A binder for this site on a NifU family protein has to satisfy two kinds of chemistry at once. The surface is mostly helical, and it mixes nonpolar side chains, which favor burial, with polar and charged groups, which need water or a suitable partner.

The target sequence is: LSVIMDHFVSGAPLLRYENAADTHAPQEDDEITLEIKNLLDTRIRPAVAQDGGDILFDSFDHETGILRLRMRGACSGCPSSAATLKSGVEQMMRHYVPEVNAVEQVI

The starting minibinder, of 69 residues, is: SERDELLEIAKEILRKFGEEIGNEKQAEKFIKLLEAADSPGILRILFKIFLEIFLDELKKKEEKEAENN

The predicted pose of the binder on its target:
């Protein structure tokens, strides 16, 4: 029956299983991701820490240019403040790392 | 209020940097984001971020002028 043949022909479970193992392995940071993390650690996190907050790297999507960050502490206590801070961080990231097109907050 | 006083100072400074660099549009964009900051803490963070950007742009402009001289 086509359902059984689709299951075997796709091979998706085997490829997905191998991809899941790769997902559990340590991720390599490429040069762009290292630049993003360096900018975050040297410029953004010190400024945010002075007012009782923190901003953590989550992921960077090379195809879309979307950088995902987690916001902690005082800067995450008010949704409007988090959105405003996200926009300012986006301005700095785009200035120094042209590959970044947008910043998104991950909850 | 502390937030309002800081905002007025930050706007004046960013406008002056925008004029100096020749990028008043960017200064007004930064000011809009500062106006959205609800607390003096968030305002301080954004101002530091935007000021660092403008200081870097000014340094690049000064380096370019020295190269041309």

All structures and effects described here come from computation, and none was measured by experiment. Each variant is made from, and compared with, the best design so far.

## Variant 1: positions 30, 36 and 52

Mutating the binder's phenylalanine 30 to tyrosine, alanine 36 to lysine and glutamate 52 to aspartate gives a predicted gain. Tyr30 still rests on target Gln91, and the shorter Asp52 keeps the salt bridge to target Arg43 while also packing against it. Position 36 loses its backbone hydrogen bond to target Thr84, and binder Glu57 gains a hydrogen bond to target His95. No single mutation can take the credit, and all three are carried forward.

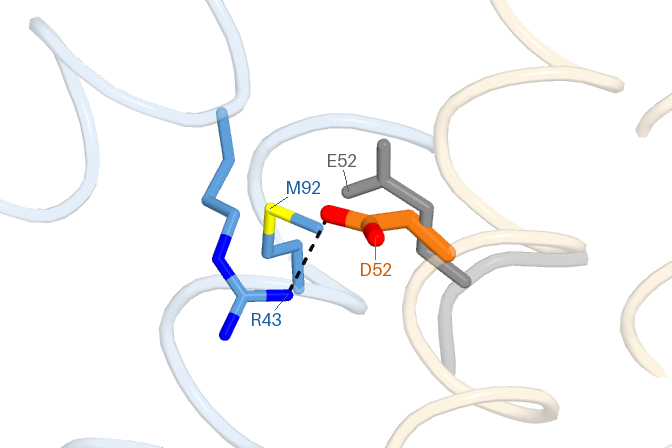
Glutamate 52 to aspartate near target Arg43 and Met92, with the old side chain gray, the new one orange and target residues blue. The close-ups each come from a single predicted structure, whose polar contacts are dashed; the text counts only contacts that most of the models share.

## Variant 2: position 42

Changing isoleucine 42 to leucine leaves the design about as likely to bind, by the model. Isoleucine contacts target Ser81, while leucine, branched farther from the backbone, also reaches Thr84 and Leu85. Binder Ile45 loses its contact with that same Leu85, so packing may simply be redistributed. Ile42 stays.

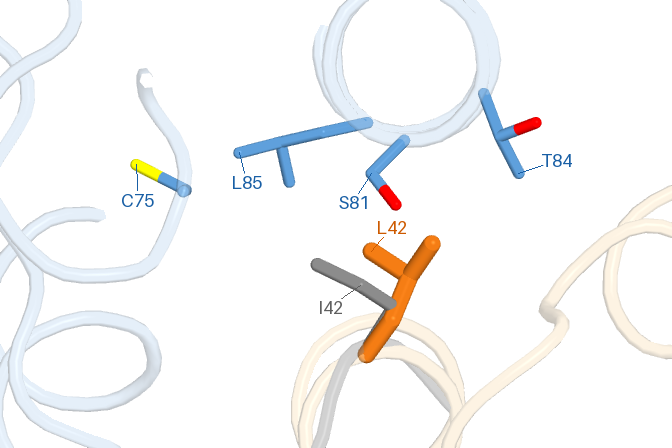
Isoleucine 42 to leucine, with target Cys75, Ser81, Thr84 and Leu85.

## Variant 3: position 42

Shortening isoleucine 42 to valine makes little predicted difference. Valine keeps the contact with target Ser81 despite having one carbon fewer, and binder Ile53 picks up target Tyr96. Position 42 appears to tolerate several branched nonpolar shapes. The mutation is not kept.

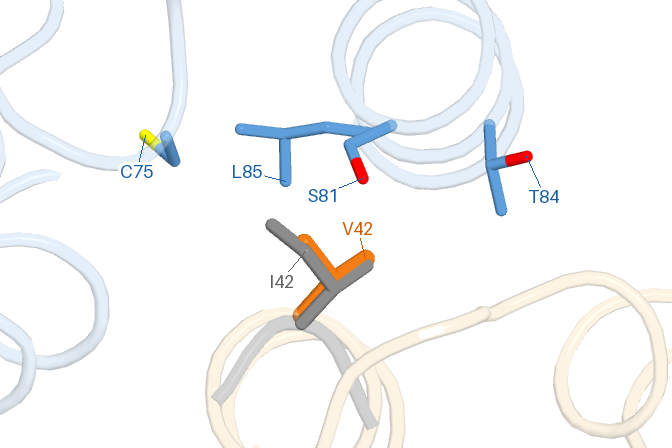
Isoleucine 42 to valine, with target Cys75, Ser81, Thr84 and Leu85.

## Variant 4: position 26

With glutamine 26 to lysine, the design is more likely to bind, by the model. Gln26 only grazes target His95, and Lys26 has no lasting partner, so local contacts do not explain the result.

Elsewhere, binder Ile49 gains packing on target Gly88 and Val89, and binder Asp52 hydrogen-bonds to target Tyr96. Binder Leu33 loses target Gln91, and binder Asp56 loses its bonds to target Arg43 and Tyr96. The binder may be settling differently on the site. Lys26 is carried forward.

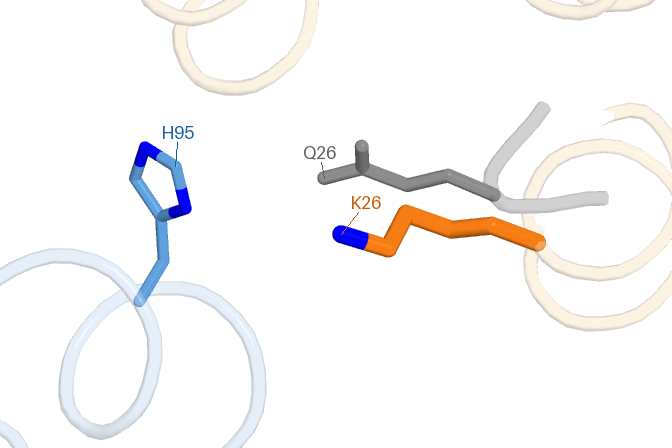
Glutamine 26 to lysine, with target His95.

## Variant 5: positions 30, 46 and 53

Combining tyrosine 30 to phenylalanine, leucine 46 to phenylalanine and isoleucine 53 to methionine brings a large predicted loss. Phe30 stays on target Gln91, Phe46 extends from target Leu85 to Gly88 and Val89, and Met53 trades target Gln91 for Tyr96. Binder Lys29 and Lys48 lose hydrogen bonds to target Gln91 and Gln50, respectively. A rigid ring at 46 may touch more yet fit less well, though its effect is not isolated. None is kept.

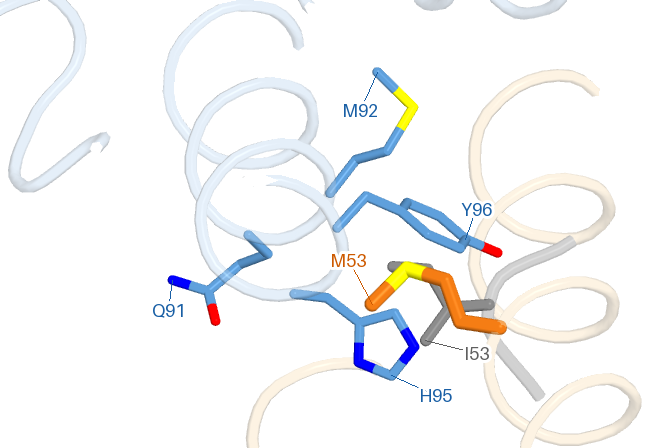
Isoleucine 53 to methionine, with target Gln91, Met92, His95 and Tyr96.

## Variant 6: positions 38 and 53

Pairing aspartate 38 to proline with isoleucine 53 to valine brings a predicted gain. In the binder's loop, Asp38 hardly reaches target Ser80, whereas Pro38 sits against Ser81. Val53 keeps target His95 and exchanges Gln91 and Met92 for Tyr96. Binder Lys26 now hydrogen-bonds to target His95, and binder Leu33 regains target Gln91 as binder Lys29 and Tyr30 draw away from it.

Proline may stiffen the loop, and the smaller valine may suit the aromatic patch, but their effects cannot be separated. Both are carried forward.

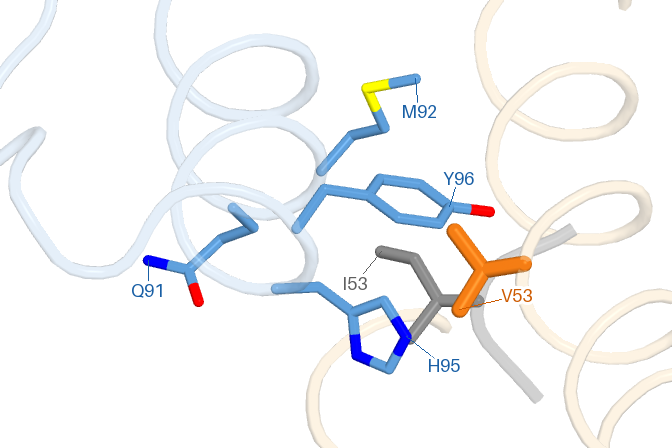
Isoleucine 53 to valine, with target Gln91, Met92, His95 and Tyr96.

## Variant 7: positions 30, 38 and 50

Together, tyrosine 30 to phenylalanine, proline 38 to valine and phenylalanine 50 to alanine make the design less likely to bind, by the model. Phe30 makes fuller contact with target Gln91, but Val38 only skims target Ser81, and Ala50 loses the ring's contact with target Gly88. Glycine has no side chain, so it leaves a hollow on a helix that alanine is probably too small to cover. The variant is dropped.

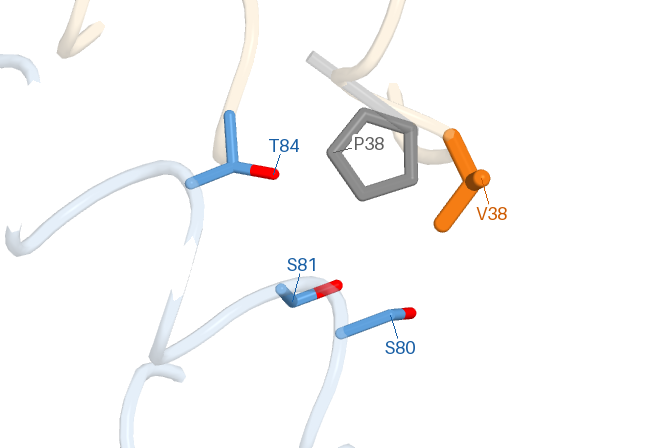
Proline 38 to valine, with target Ser80, Ser81 and Thr84.

## Variant 8: position 50

On its own, phenylalanine 50 to asparagine causes a large predicted loss. Asn50 scarcely meets target Gly88, where the ring lay. Binder Leu33 also loses target Gln91, and binder Lys36 and Ile42 lose target Thr84, although some contacts form elsewhere. This variant isolates position 50, and suggests that a small polar amide cannot replace a broad nonpolar face. Phe50 stays.

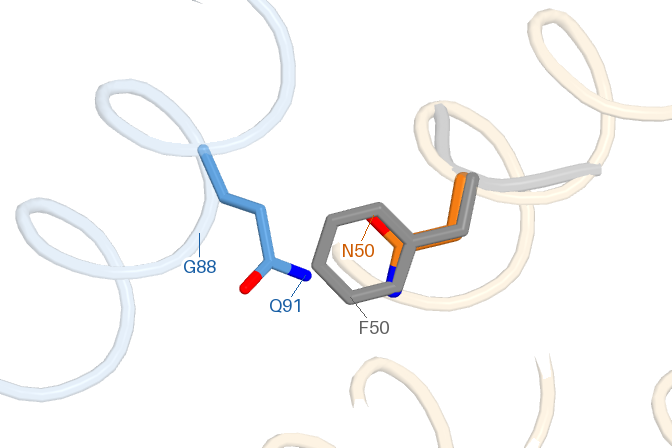
Phenylalanine 50 to asparagine, with target Gly88 and Gln91.

## Variant 9: positions 52 and 66

Mutating aspartate 52 to glycine and alanine 66 to histidine leaves predicted binding about level. In the best design so far, Asp52 only brushes target Arg43 and Tyr96, as does Gly52. Position 66, near the binder's end, has no stable target contact with either side chain. Neither mutation is adopted.

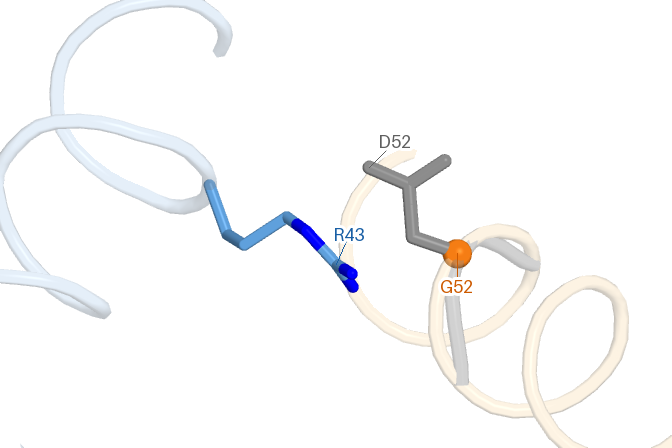
Aspartate 52 to glycine, with target Arg43.

## Variant 10: position 52

Taken alone, aspartate 52 to glycine gives neither a predicted gain nor a loss. The faint contacts with target Arg43 and Tyr96 persist, and binder Lys48 gains a hydrogen bond to target Gln50, as it does in variant 9. The carboxylate seems dispensable here, perhaps because binder Asp56 now pairs with target Arg43. Asp52 remains.

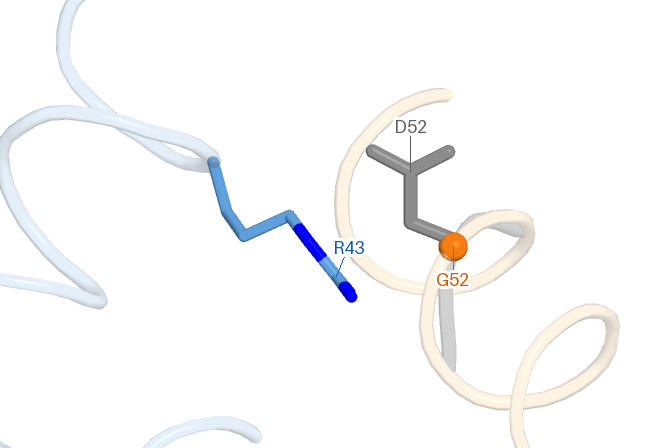
Aspartate 52 to glycine, shown beside target Arg43.

## Variant 11: positions 50 and 56

With phenylalanine 50 to threonine and aspartate 56 to tryptophan, the design is far less likely to bind, by the model. Thr50 loses target Gly88. Trp56 lies against target Tyr96 but gives up aspartate's hydrogen bond to it and salt bridge to target Arg43, which pairs with binder Asp52 instead. Losing Phe50 could be explanation enough, so the cost of Trp56 is uncertain. Both are discarded.

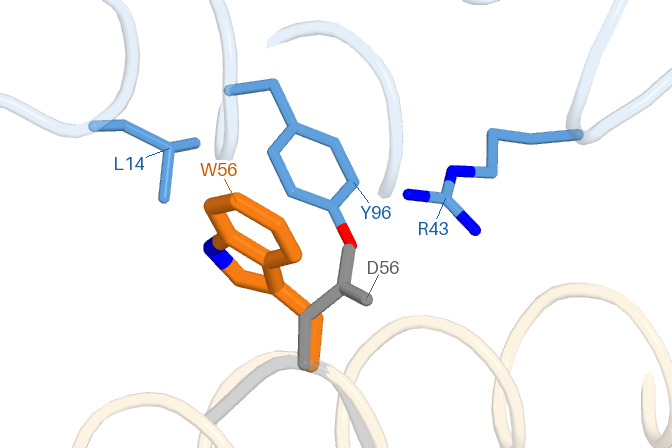
Aspartate 56 to tryptophan, with the old binder laid onto the new pose, near target Leu14, Arg43 and Tyr96.

## Variant 12: positions 30, 46 and 50

The set of tyrosine 30 to phenylalanine, leucine 46 to isoleucine and phenylalanine 50 to histidine produces a large predicted loss. Phe30 settles on target Gln91, and Ile46 keeps target Leu85 but shifts from Gly88 to Thr84. His50 still covers target Gly88, so contact there is not sufficient. Histidine's polarity or isoleucine's different branching may be responsible. The set is not kept.

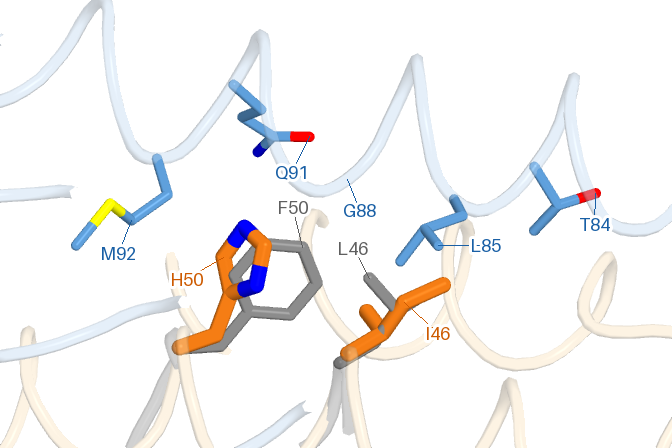
Leucine 46 to isoleucine and phenylalanine 50 to histidine, with target Thr84, Leu85, Gly88, Gln91 and Met92.

## Variant 13: position 36

After lysine 36 to tyrosine, the design is about as likely to bind as before, by the model. Both residues hydrogen-bond to target Thr84 through the backbone, which probably explains why such different side chains serve equally. Binder Leu46 adds a contact with the same threonine, to no evident benefit. Lys36 stays.

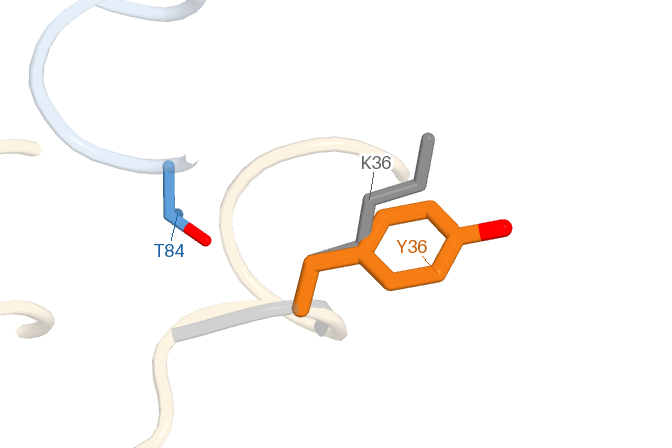
Lysine 36 to tyrosine, with target Thr84.

## Variant 14: positions 36 and 46

Changing lysine 36 to methionine and leucine 46 to glutamate yields a predicted loss. Met36 preserves the backbone bond to target Thr84, while Glu46 leaves target Leu85 and Gly88 for Thr84. Glutamate is the likelier cause, since a carboxylate is costly to remove from water and replaces nonpolar packing poorly. Neither is carried forward.

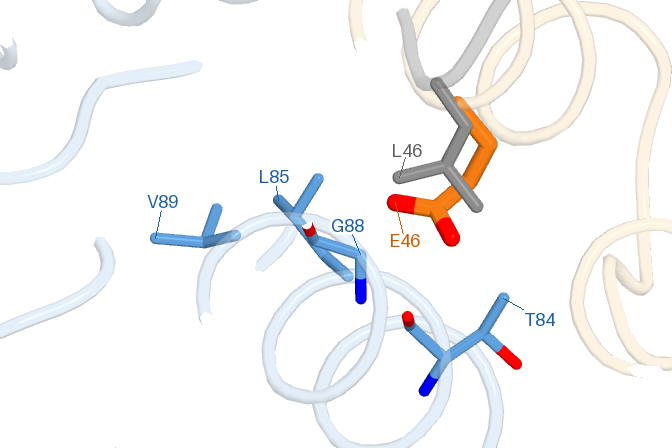
Leucine 46 to glutamate, with target Thr84, Leu85, Gly88 and Val89.

## Variant 15: positions 33, 36 and 57

Introducing leucine 33 to tyrosine, lysine 36 to threonine and glutamate 57 to tyrosine makes binding far less likely, by the model. Tyr33 keeps target Ser87 and Gln91 and adds a hydrogen bond to the latter, while Thr36 retains the backbone bond to target Thr84. Tyr57 loses glutamate's packing and hydrogen bond with target His95, which also loses its bond to binder Lys26. Stripping that histidine of these partners is a plausible cause, though not an isolated one. All three are dropped.

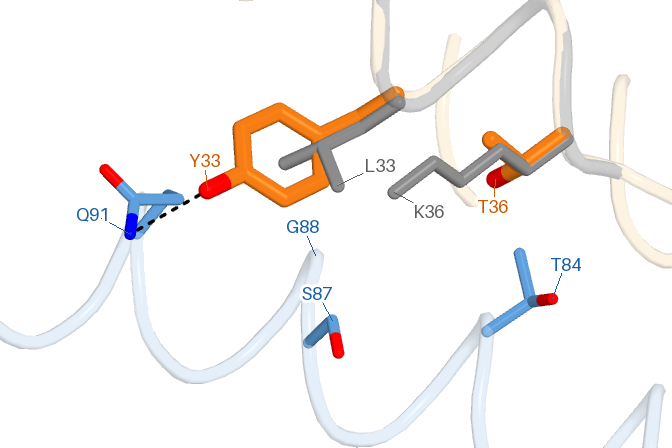
Leucine 33 to tyrosine and lysine 36 to threonine, with target Thr84, Ser87, Gly88 and Gln91.

## Variant 16: positions 46 and 52

Combining leucine 46 to phenylalanine with aspartate 52 to leucine gives a large predicted loss. Beforehand, Leu46 lies on target Leu85 and Gly88, and Asp52 is peripheral. The model cannot place the new binder reliably, so there are no new contacts to interpret. Phe46 also appears in variant 5, which hints that the ring is too bulky there. The pair is rejected.

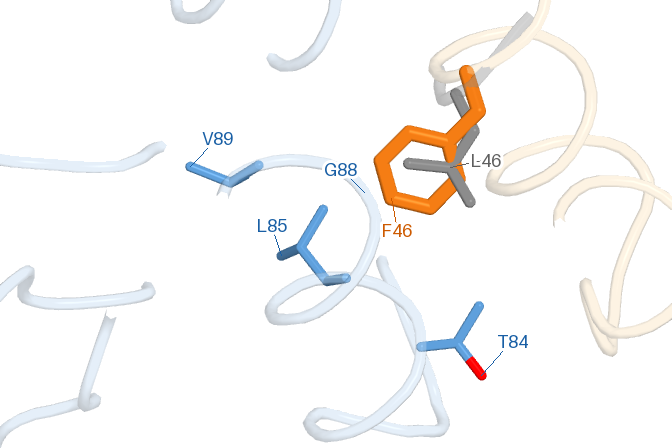
Leucine 46 to phenylalanine, with target Thr84, Leu85, Gly88 and Val89.

## Variant 17: positions 29, 36 and 52

With lysine 29 to tyrosine, lysine 36 to glutamate and aspartate 52 to threonine, the design is much less likely to bind, by the model. Tyr29 and Thr52 turn glancing contacts into packing on target Gln91 and Arg43, respectively, and Glu36 keeps the backbone bond to target Thr84. These contacts do not explain the result. The mutations are not kept.

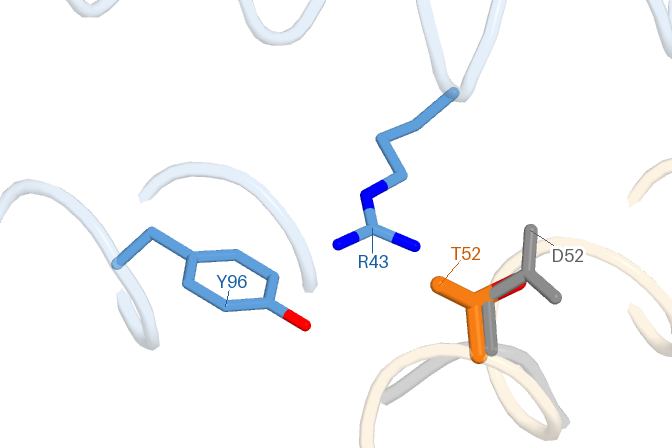
Aspartate 52 to threonine, with target Arg43 and Tyr96.

## The resulting design

The overall best is variant 6, which is far more likely to bind than the starting design, by the model. It carries Lys26, Tyr30, Lys36, Pro38, Asp52 and Val53.

Its sequence is: SERDELLEIAKEILRKFGEEIGNEKKAEKYIKLLEKAPSPGILRILFKIFLDVFLDELKKKEEKEAENN

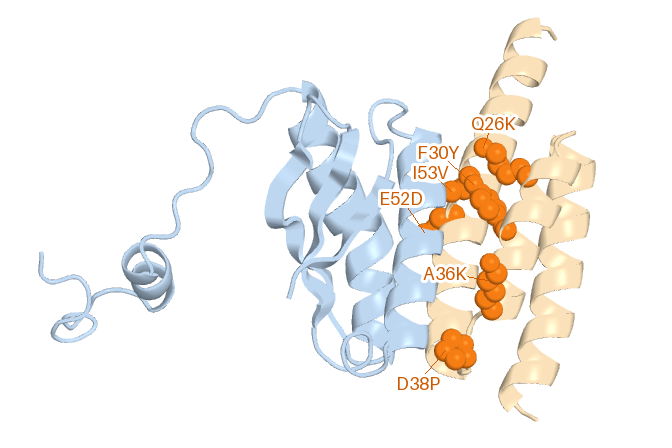
The whole final complex, with the target pale blue, the binder pale orange and side chains that differ from the start as orange spheres.

## What this target wants

The predictions favor a nonpolar core on the binder's third helix. The clearest case is Phe50, whose ring covers target Gly88. Leucine is preferred at 46, against target Leu85 and Gly88, although it is never mutated alone. Position 42 accepts isoleucine, leucine or valine. Binder Ile45 and Ile49, both untested, extend the core over target Val48, Ile44, Val89 and Met92.

Around this core, the favored design supplies polar partners: binder Arg44 for target Asp51, binder Asp56 for target Arg43 and Tyr96, and binder Lys26 and Glu57 for target His95. Binder Leu33 lies across target Ser87 and Gln91, and a loop proline at 38 with a compact valine at 53 is favored as a pair. Binder position 36 bonds through its backbone, and 52 can lose its side chain, though neither is shown to accept every residue.

The predictions argue against small or polar residues at binder position 50 and, less directly, against a ring, a charge or altered branching at 46, or removing the acids at 56 and 57. Added contacts alone are a poor guide, since several variants gain them and still show a predicted loss.